Engineer: The target is the catalytic subunit of molybdopterin synthase from Ectothiorhodospira. Its site spans helices, strands and loops, and the binder is an 80-residue minibinder with three helices.

Target sequence: MTVVLHSDPLEPFSLVSEHERGLAPGSFGACALFVGTMRDFNDGEIVTGMTLEHYPGMTERELALIEDDARTRWPIQDSLIGHRVGRIEPGQPIVVVAAWSAHRQAAFEACQFLMEALKERAPLWKQEALEDGGRRWVSPSPNPSHQGGEGL

Starting binder: NEAKEVALRQLSKMNSMLENIIASGKISKKLEKKARKLLKRVEKAQKVYRDNDLADDLKVEEKFLKIFRLHIKIQKKANQ

Analyst: All structures and outcomes here are computed predictions, with no experimental measurement behind them.

Engineer: In the first trial, does binding survive L65F and I72F intact?

Analyst: No, it is predicted to weaken greatly. These third-helix positions originally touch target Met58, Glu62, Pro123 and Glu120. Two rings may crowd that surface, but the variant cannot be placed reliably.

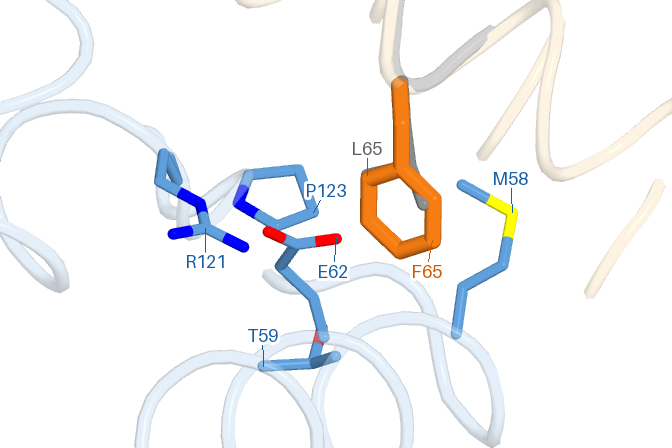
L65F near target Met58, Glu62 and Pro123, with the old side chain gray, the new one orange and target residues blue. These views use one predicted model apiece and draw its polar contacts as dashes; some don't hold up in repeat predictions, and the text doesn't count them.

Engineer: Is combining E61Q, R69F, I72K and Q75M neutral for binding?

Analyst: No, it is predicted to help, and becomes the running best. Binder Gln61 hydrogen-bonds to target Arg61, replacing a salt bridge. Binder Phe69 gives up a bridge to target Glu62 but lies against Arg121, plausibly relieving repulsion between arginines. Position 72 moves from target Glu120 to Pro140 and Pro142, while 75 makes no lasting contact. No single substitution can take the credit.

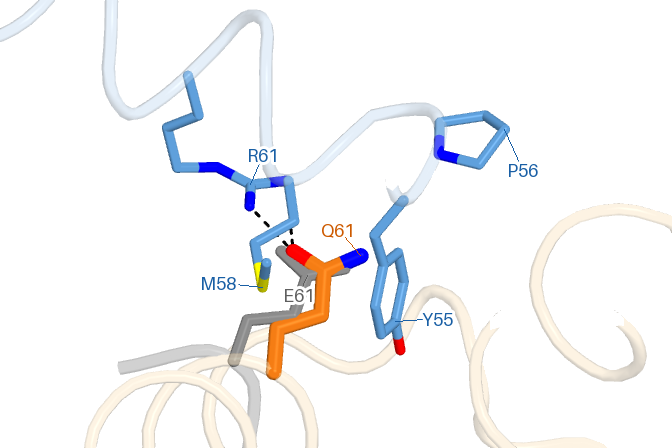
E61Q beside target Tyr55, Met58 and Arg61.

Engineer: Does the K13V and M17Q version bind better than the running best?

Analyst: Yes, it is the better predicted binder, and both carry forward. In the first helix, Val13 keeps target Trp137 but loses Trp125 and a salt bridge to Glu53. Position 17 trades target Trp125 for Ser139. The binder also shifts, bringing its Phe64 onto target Trp125, which may contribute.

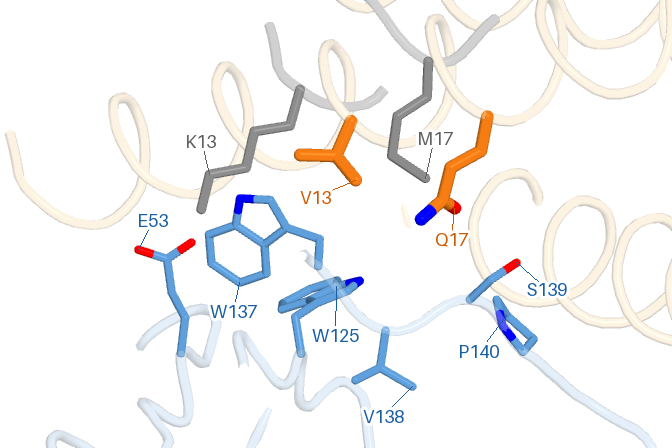
K13V and M17Q near target Trp125, Trp137 and Ser139.

Engineer: Good or bad for binding: L39M with L70A?

Analyst: Good, by prediction, so this becomes the running best. Neither position, in the second and third helices respectively, steadily touches the target. Binder Gln17 gains a hydrogen bond to the target Trp137 backbone, suggesting an indirect effect.

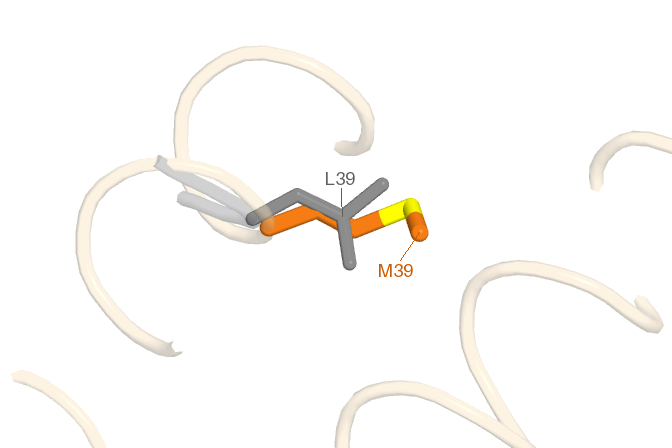
L39M, with no target residue close enough to draw.

Engineer: Does binding survive Q10W, Q17M, F69R and K72I intact?

Analyst: No, predicted binding falls sharply. Binder Trp10 touches more residues, but positions 17 and 72 lose hydrogen bonds to the target backbone at Trp137 and Lys119. Binder Arg69 regains its bridge to target Glu62 while again putting positive charge beside Arg121.

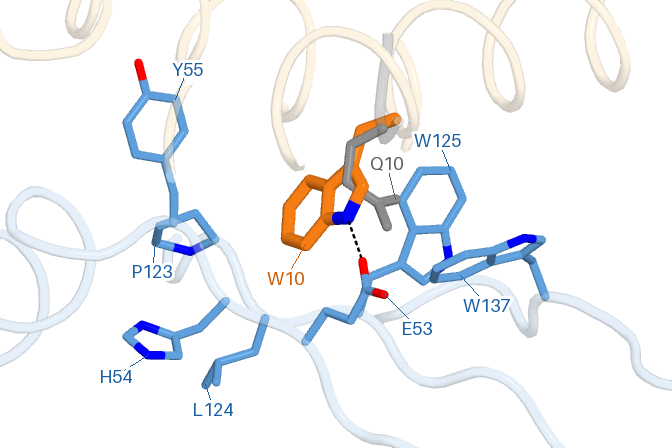
Q10W among target Glu53, His54, Pro123 and Trp125.

Engineer: Is E2G with A55L a neutral change?

Analyst: No, it is predicted to be detrimental. The binder's loop residue 55 keeps its backbone hydrogen bond to target Tyr55 and adds packing there, but Gly2 loses target Pro56. Glycine may also loosen the helix.

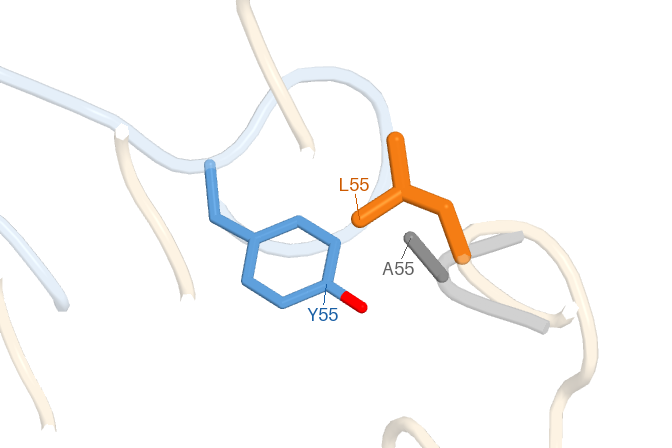
A55L beside target Tyr55.

Engineer: Does Q10R with Q17K beat the running best?

Analyst: No, it is a far poorer binder in the prediction. Binder Arg10 forms a salt bridge with target Glu53, but positions 9, 10, 13 and 17 all let go of target Trp137, which probably outweighs it.

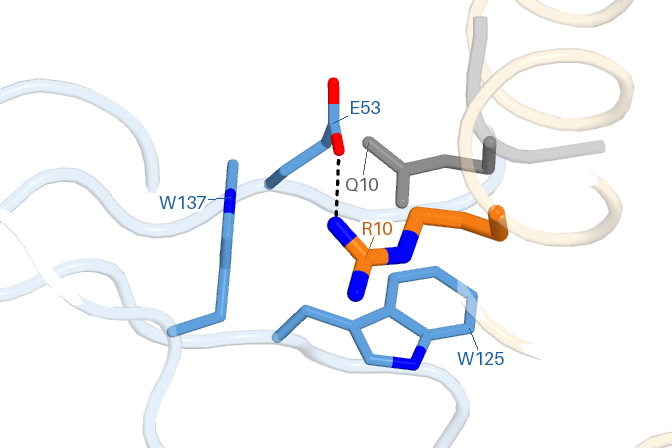
Q10R near target Glu53, Trp125 and Trp137.

Engineer: Good or bad: Q10W with L58K?

Analyst: Bad for predicted binding. Position 58 only grazes target Arg61 either way. Binder Trp10 reaches target His54, Pro123 and Leu124 but leaves Trp137, and binder Phe64 loses target Trp125. The large ring may displace its neighbours.

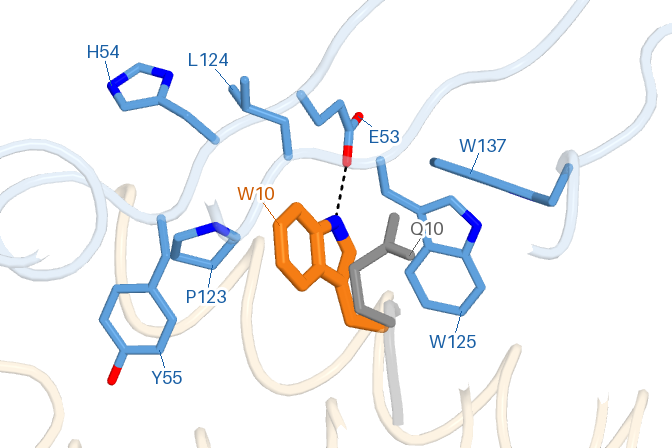
Q10W with target His54, Leu124, Trp125 and Trp137.

Engineer: Does binding hold up under A7L and N79F?

Analyst: No, it is expected to weaken. Position 7 still touches target Tyr55. Binder Phe79 rests on target Pro142 but cannot make asparagine's hydrogen bonds to Ser139 and the Pro140 backbone, a likely cost.

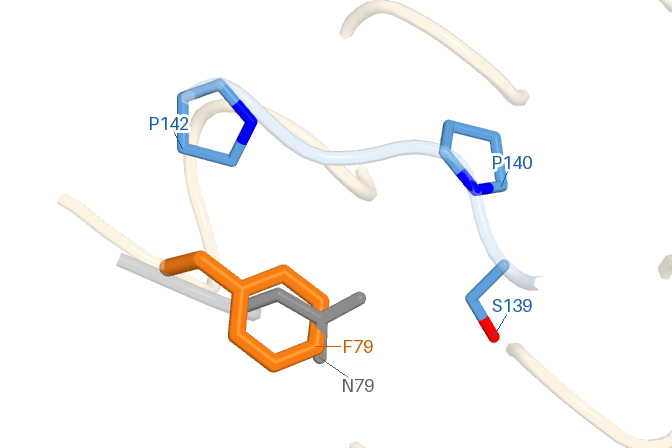
N79F near target Ser139, Pro140 and Pro142.

Engineer: Are E2H, A3N, V6Y and Q10K neutral together?

Analyst: No, they greatly harm modelled binding. Binder Asn3 and Tyr6 pick up target Pro56 as position 2 releases it, and binder Lys10 pairs with target Glu53. However, positions 9, 10 and 17 lose target Trp137, possibly the greater effect.

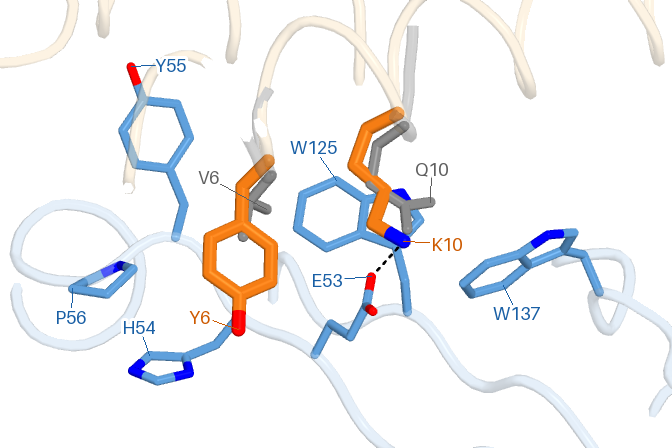
Q10K and V6Y near target Glu53, Pro56 and Trp125.

Engineer: Is the V42I and F69Y version a better binder?

Analyst: No, it is predicted to be on par, so the running best stays. Position 42 remains off the interface. Binder Tyr69 keeps a ring against target Arg121 and adds a hydrogen bond to its backbone, without evident benefit.

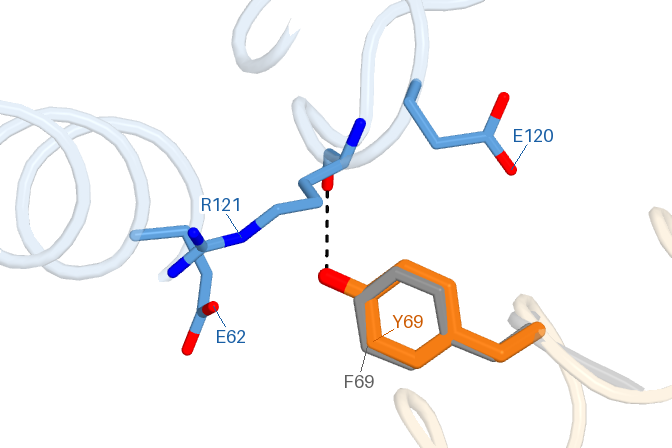
F69Y beside target Glu62, Glu120 and Arg121.

Engineer: Good or bad for binding: E2F, V13F, Q61L and F64V?

Analyst: Very bad, by prediction, and no dependable binding arrangement emerges. Leucine cannot reproduce binder Gln61's hydrogen bond to target Arg61, and valine at 64 is probably too small to span target Tyr55, Met58 and Trp125. Those explanations rest on the old contacts alone.

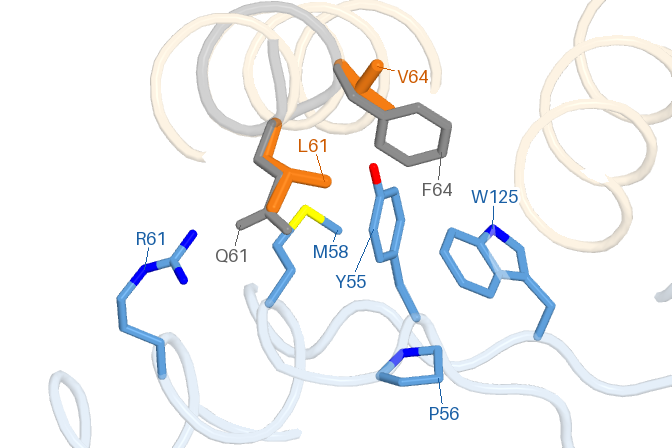
Q61L and F64V laid onto the earlier design's pose, near target Tyr55, Met58, Arg61 and Trp125.

Engineer: Does binding survive A7G and R9Y intact?

Analyst: No, computed binding weakens. Binder Gly7 scarcely reaches target Tyr55. Binder Tyr9 hydrogen-bonds to target Trp137 but forfeits arginine's salt bridge with Glu53, while binder Gln10 and Gln17 lose that tryptophan.

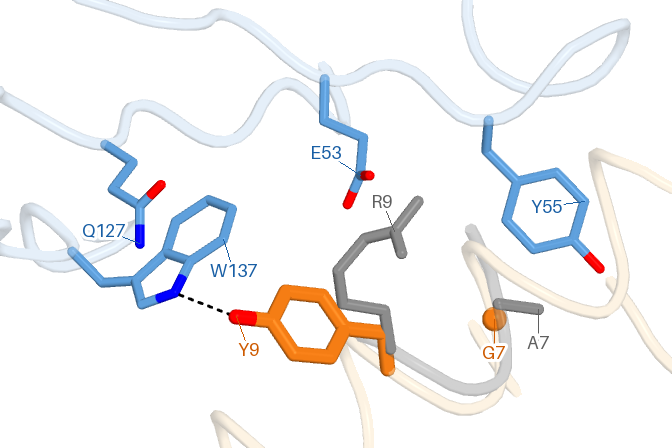
R9Y and A7G near target Glu53, Tyr55 and Trp137.

Engineer: Is the set L65F, F68L, F69E and Q80A neutral?

Analyst: No, it is predicted to be highly detrimental. Position 65 keeps its partners, and 80 has little contact to lose. Binder Leu68 trades target Ala122 for Pro140, and binder Glu69 hardly meets target Arg121 despite their opposite charges. Removing two rings may cost important packing.

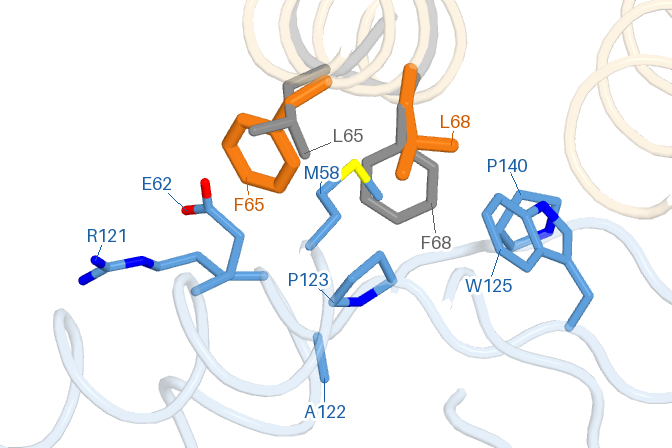
F68L and L65F near target Met58, Glu62, Pro123 and Trp125.

Engineer: Does Q10F with V13R bind better than the running best?

Analyst: No, its predicted binding is much poorer. Binder Phe10 loses the hydrogen bond to target Glu53 and the contact with Trp137. Binder Arg13 gains a salt bridge to that glutamate, apparently too little compensation.

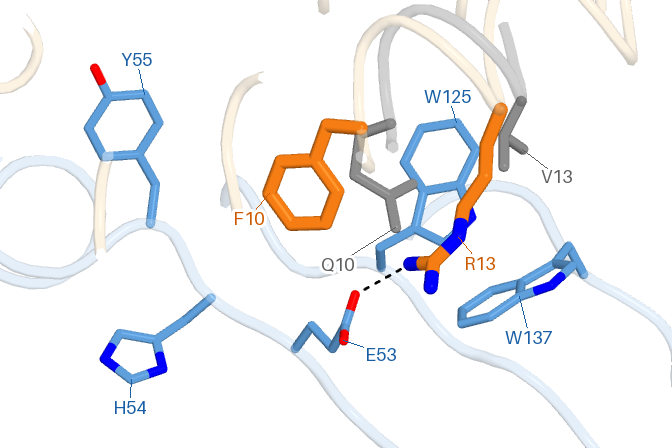
Q10F and V13R near target Glu53, Trp125 and Trp137.

Engineer: Good or bad: Q61E, F64Y, K72R and K76E?

Analyst: Very bad for modelled binding. Binder Glu61 pairs with target Arg61, Tyr64 hydrogen-bonds to target Trp125 instead of packing, and Arg72 switches its backbone partner from target Lys119 to Glu120. Reversing the charge at 76 removes a salt bridge to target Glu120, a plausible contributor.

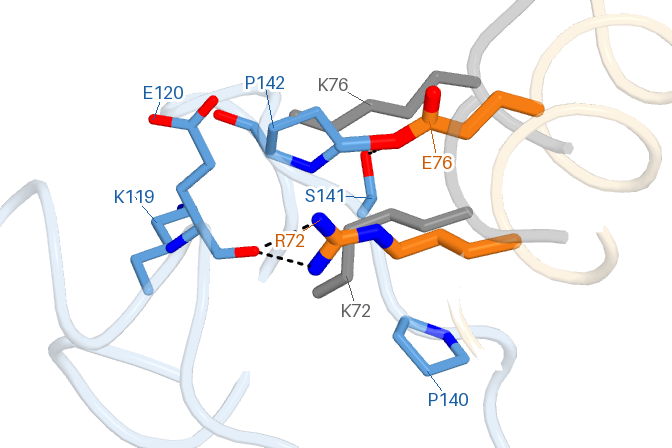
K72R and K76E near target Lys119, Glu120 and Pro142.

Engineer: Does binding come through A7V and L65Q intact?

Analyst: No, it is predicted to weaken. Binder Val7 retains target Tyr55. Binder Gln65 keeps target Met58 but exchanges packing against Glu62 for a hydrogen bond, which may not repay the cost of shedding water.

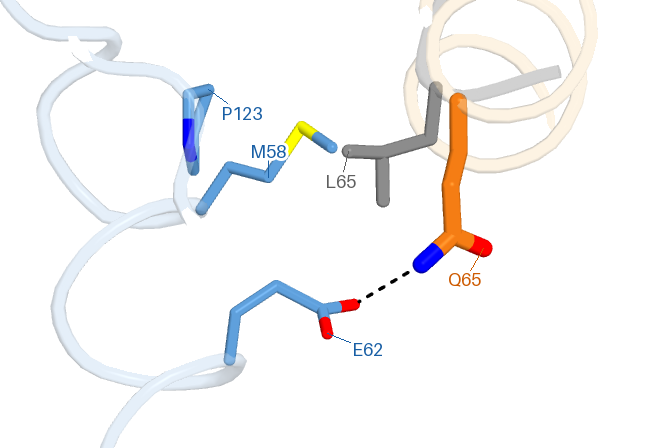
L65Q beside target Met58, Glu62 and Pro123.

Engineer: Is V6E with V13I neutral for binding?

Analyst: No, the predicted loss is large. Binder Ile13 adds target Trp125, but Glu6 puts negative charge beside target Glu53. Repulsion may explain why binder Gln10 also loses its hydrogen bond there.

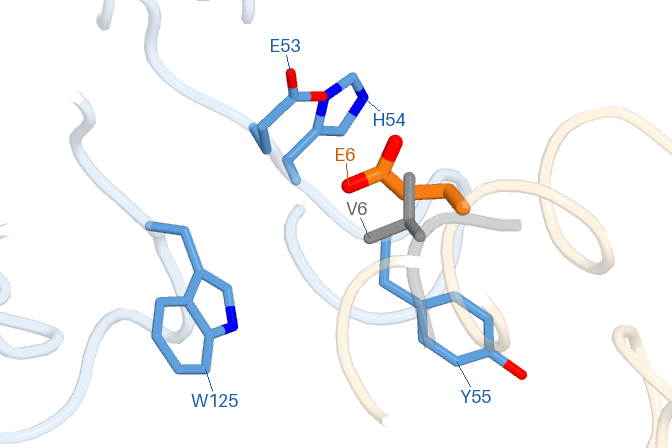
V6E near target Glu53 and Tyr55.

Engineer: Is the L58S and H71F version a better binder?

Analyst: No, it is expected to bind less well. Position 58 loses a marginal contact with target Arg61, and 71 touches target Pro140 either way. The contacts do not explain the decline.

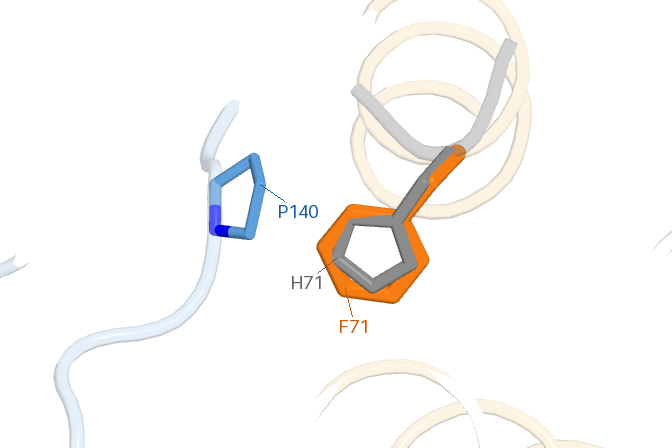
H71F beside target Pro140.

Engineer: Which design is best overall?

Analyst: The one from the fourth trial, carrying K13V, M17Q, L39M, E61Q, R69F, L70A, I72K and Q75M. It is predicted to bind far better than the start, with a confidently modelled interface.

Final binder: NEAKEVALRQLSVMNSQLENIIASGKISKKLEKKARKLMKRVEKAQKVYRDNDLADDLKVQEKFLKIFFAHKKIMKKANQ

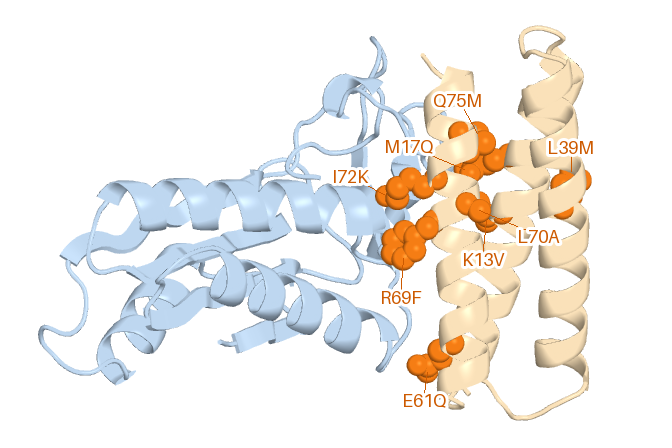
The final complex, with the target pale blue, the binder pale orange and side chains that differ from the start as orange spheres.

Engineer: What does this target want from a binder?

Analyst: The substitutions come in groups, so individual preferences are inferences. On the binder's first helix, the predictions favor Arg9 and Gln10 linking target Glu53 and Trp137, with Val13 and Gln17 also holding that tryptophan. Small Ala7 suits target Tyr55.

On the third helix, they favor hydrophobic Phe64, Leu65 and Phe68 over target Tyr55, Met58, Pro123 and Trp125, and phenylalanine or tyrosine at 69 against target Arg121. Polar binder residues border this patch: Gln61 meets target Arg61, Lys72 and Lys76 meet target Lys119 and Glu120, and Asn79 meets target Ser139 and Pro140.

They disfavor aromatic or positive replacements at binder position 10, acids at 6 or 76, arginine at 69 and glycine in the first helix. An added salt bridge or hydrogen bond is not expected to pay when contacts with target Trp137 are given up for it.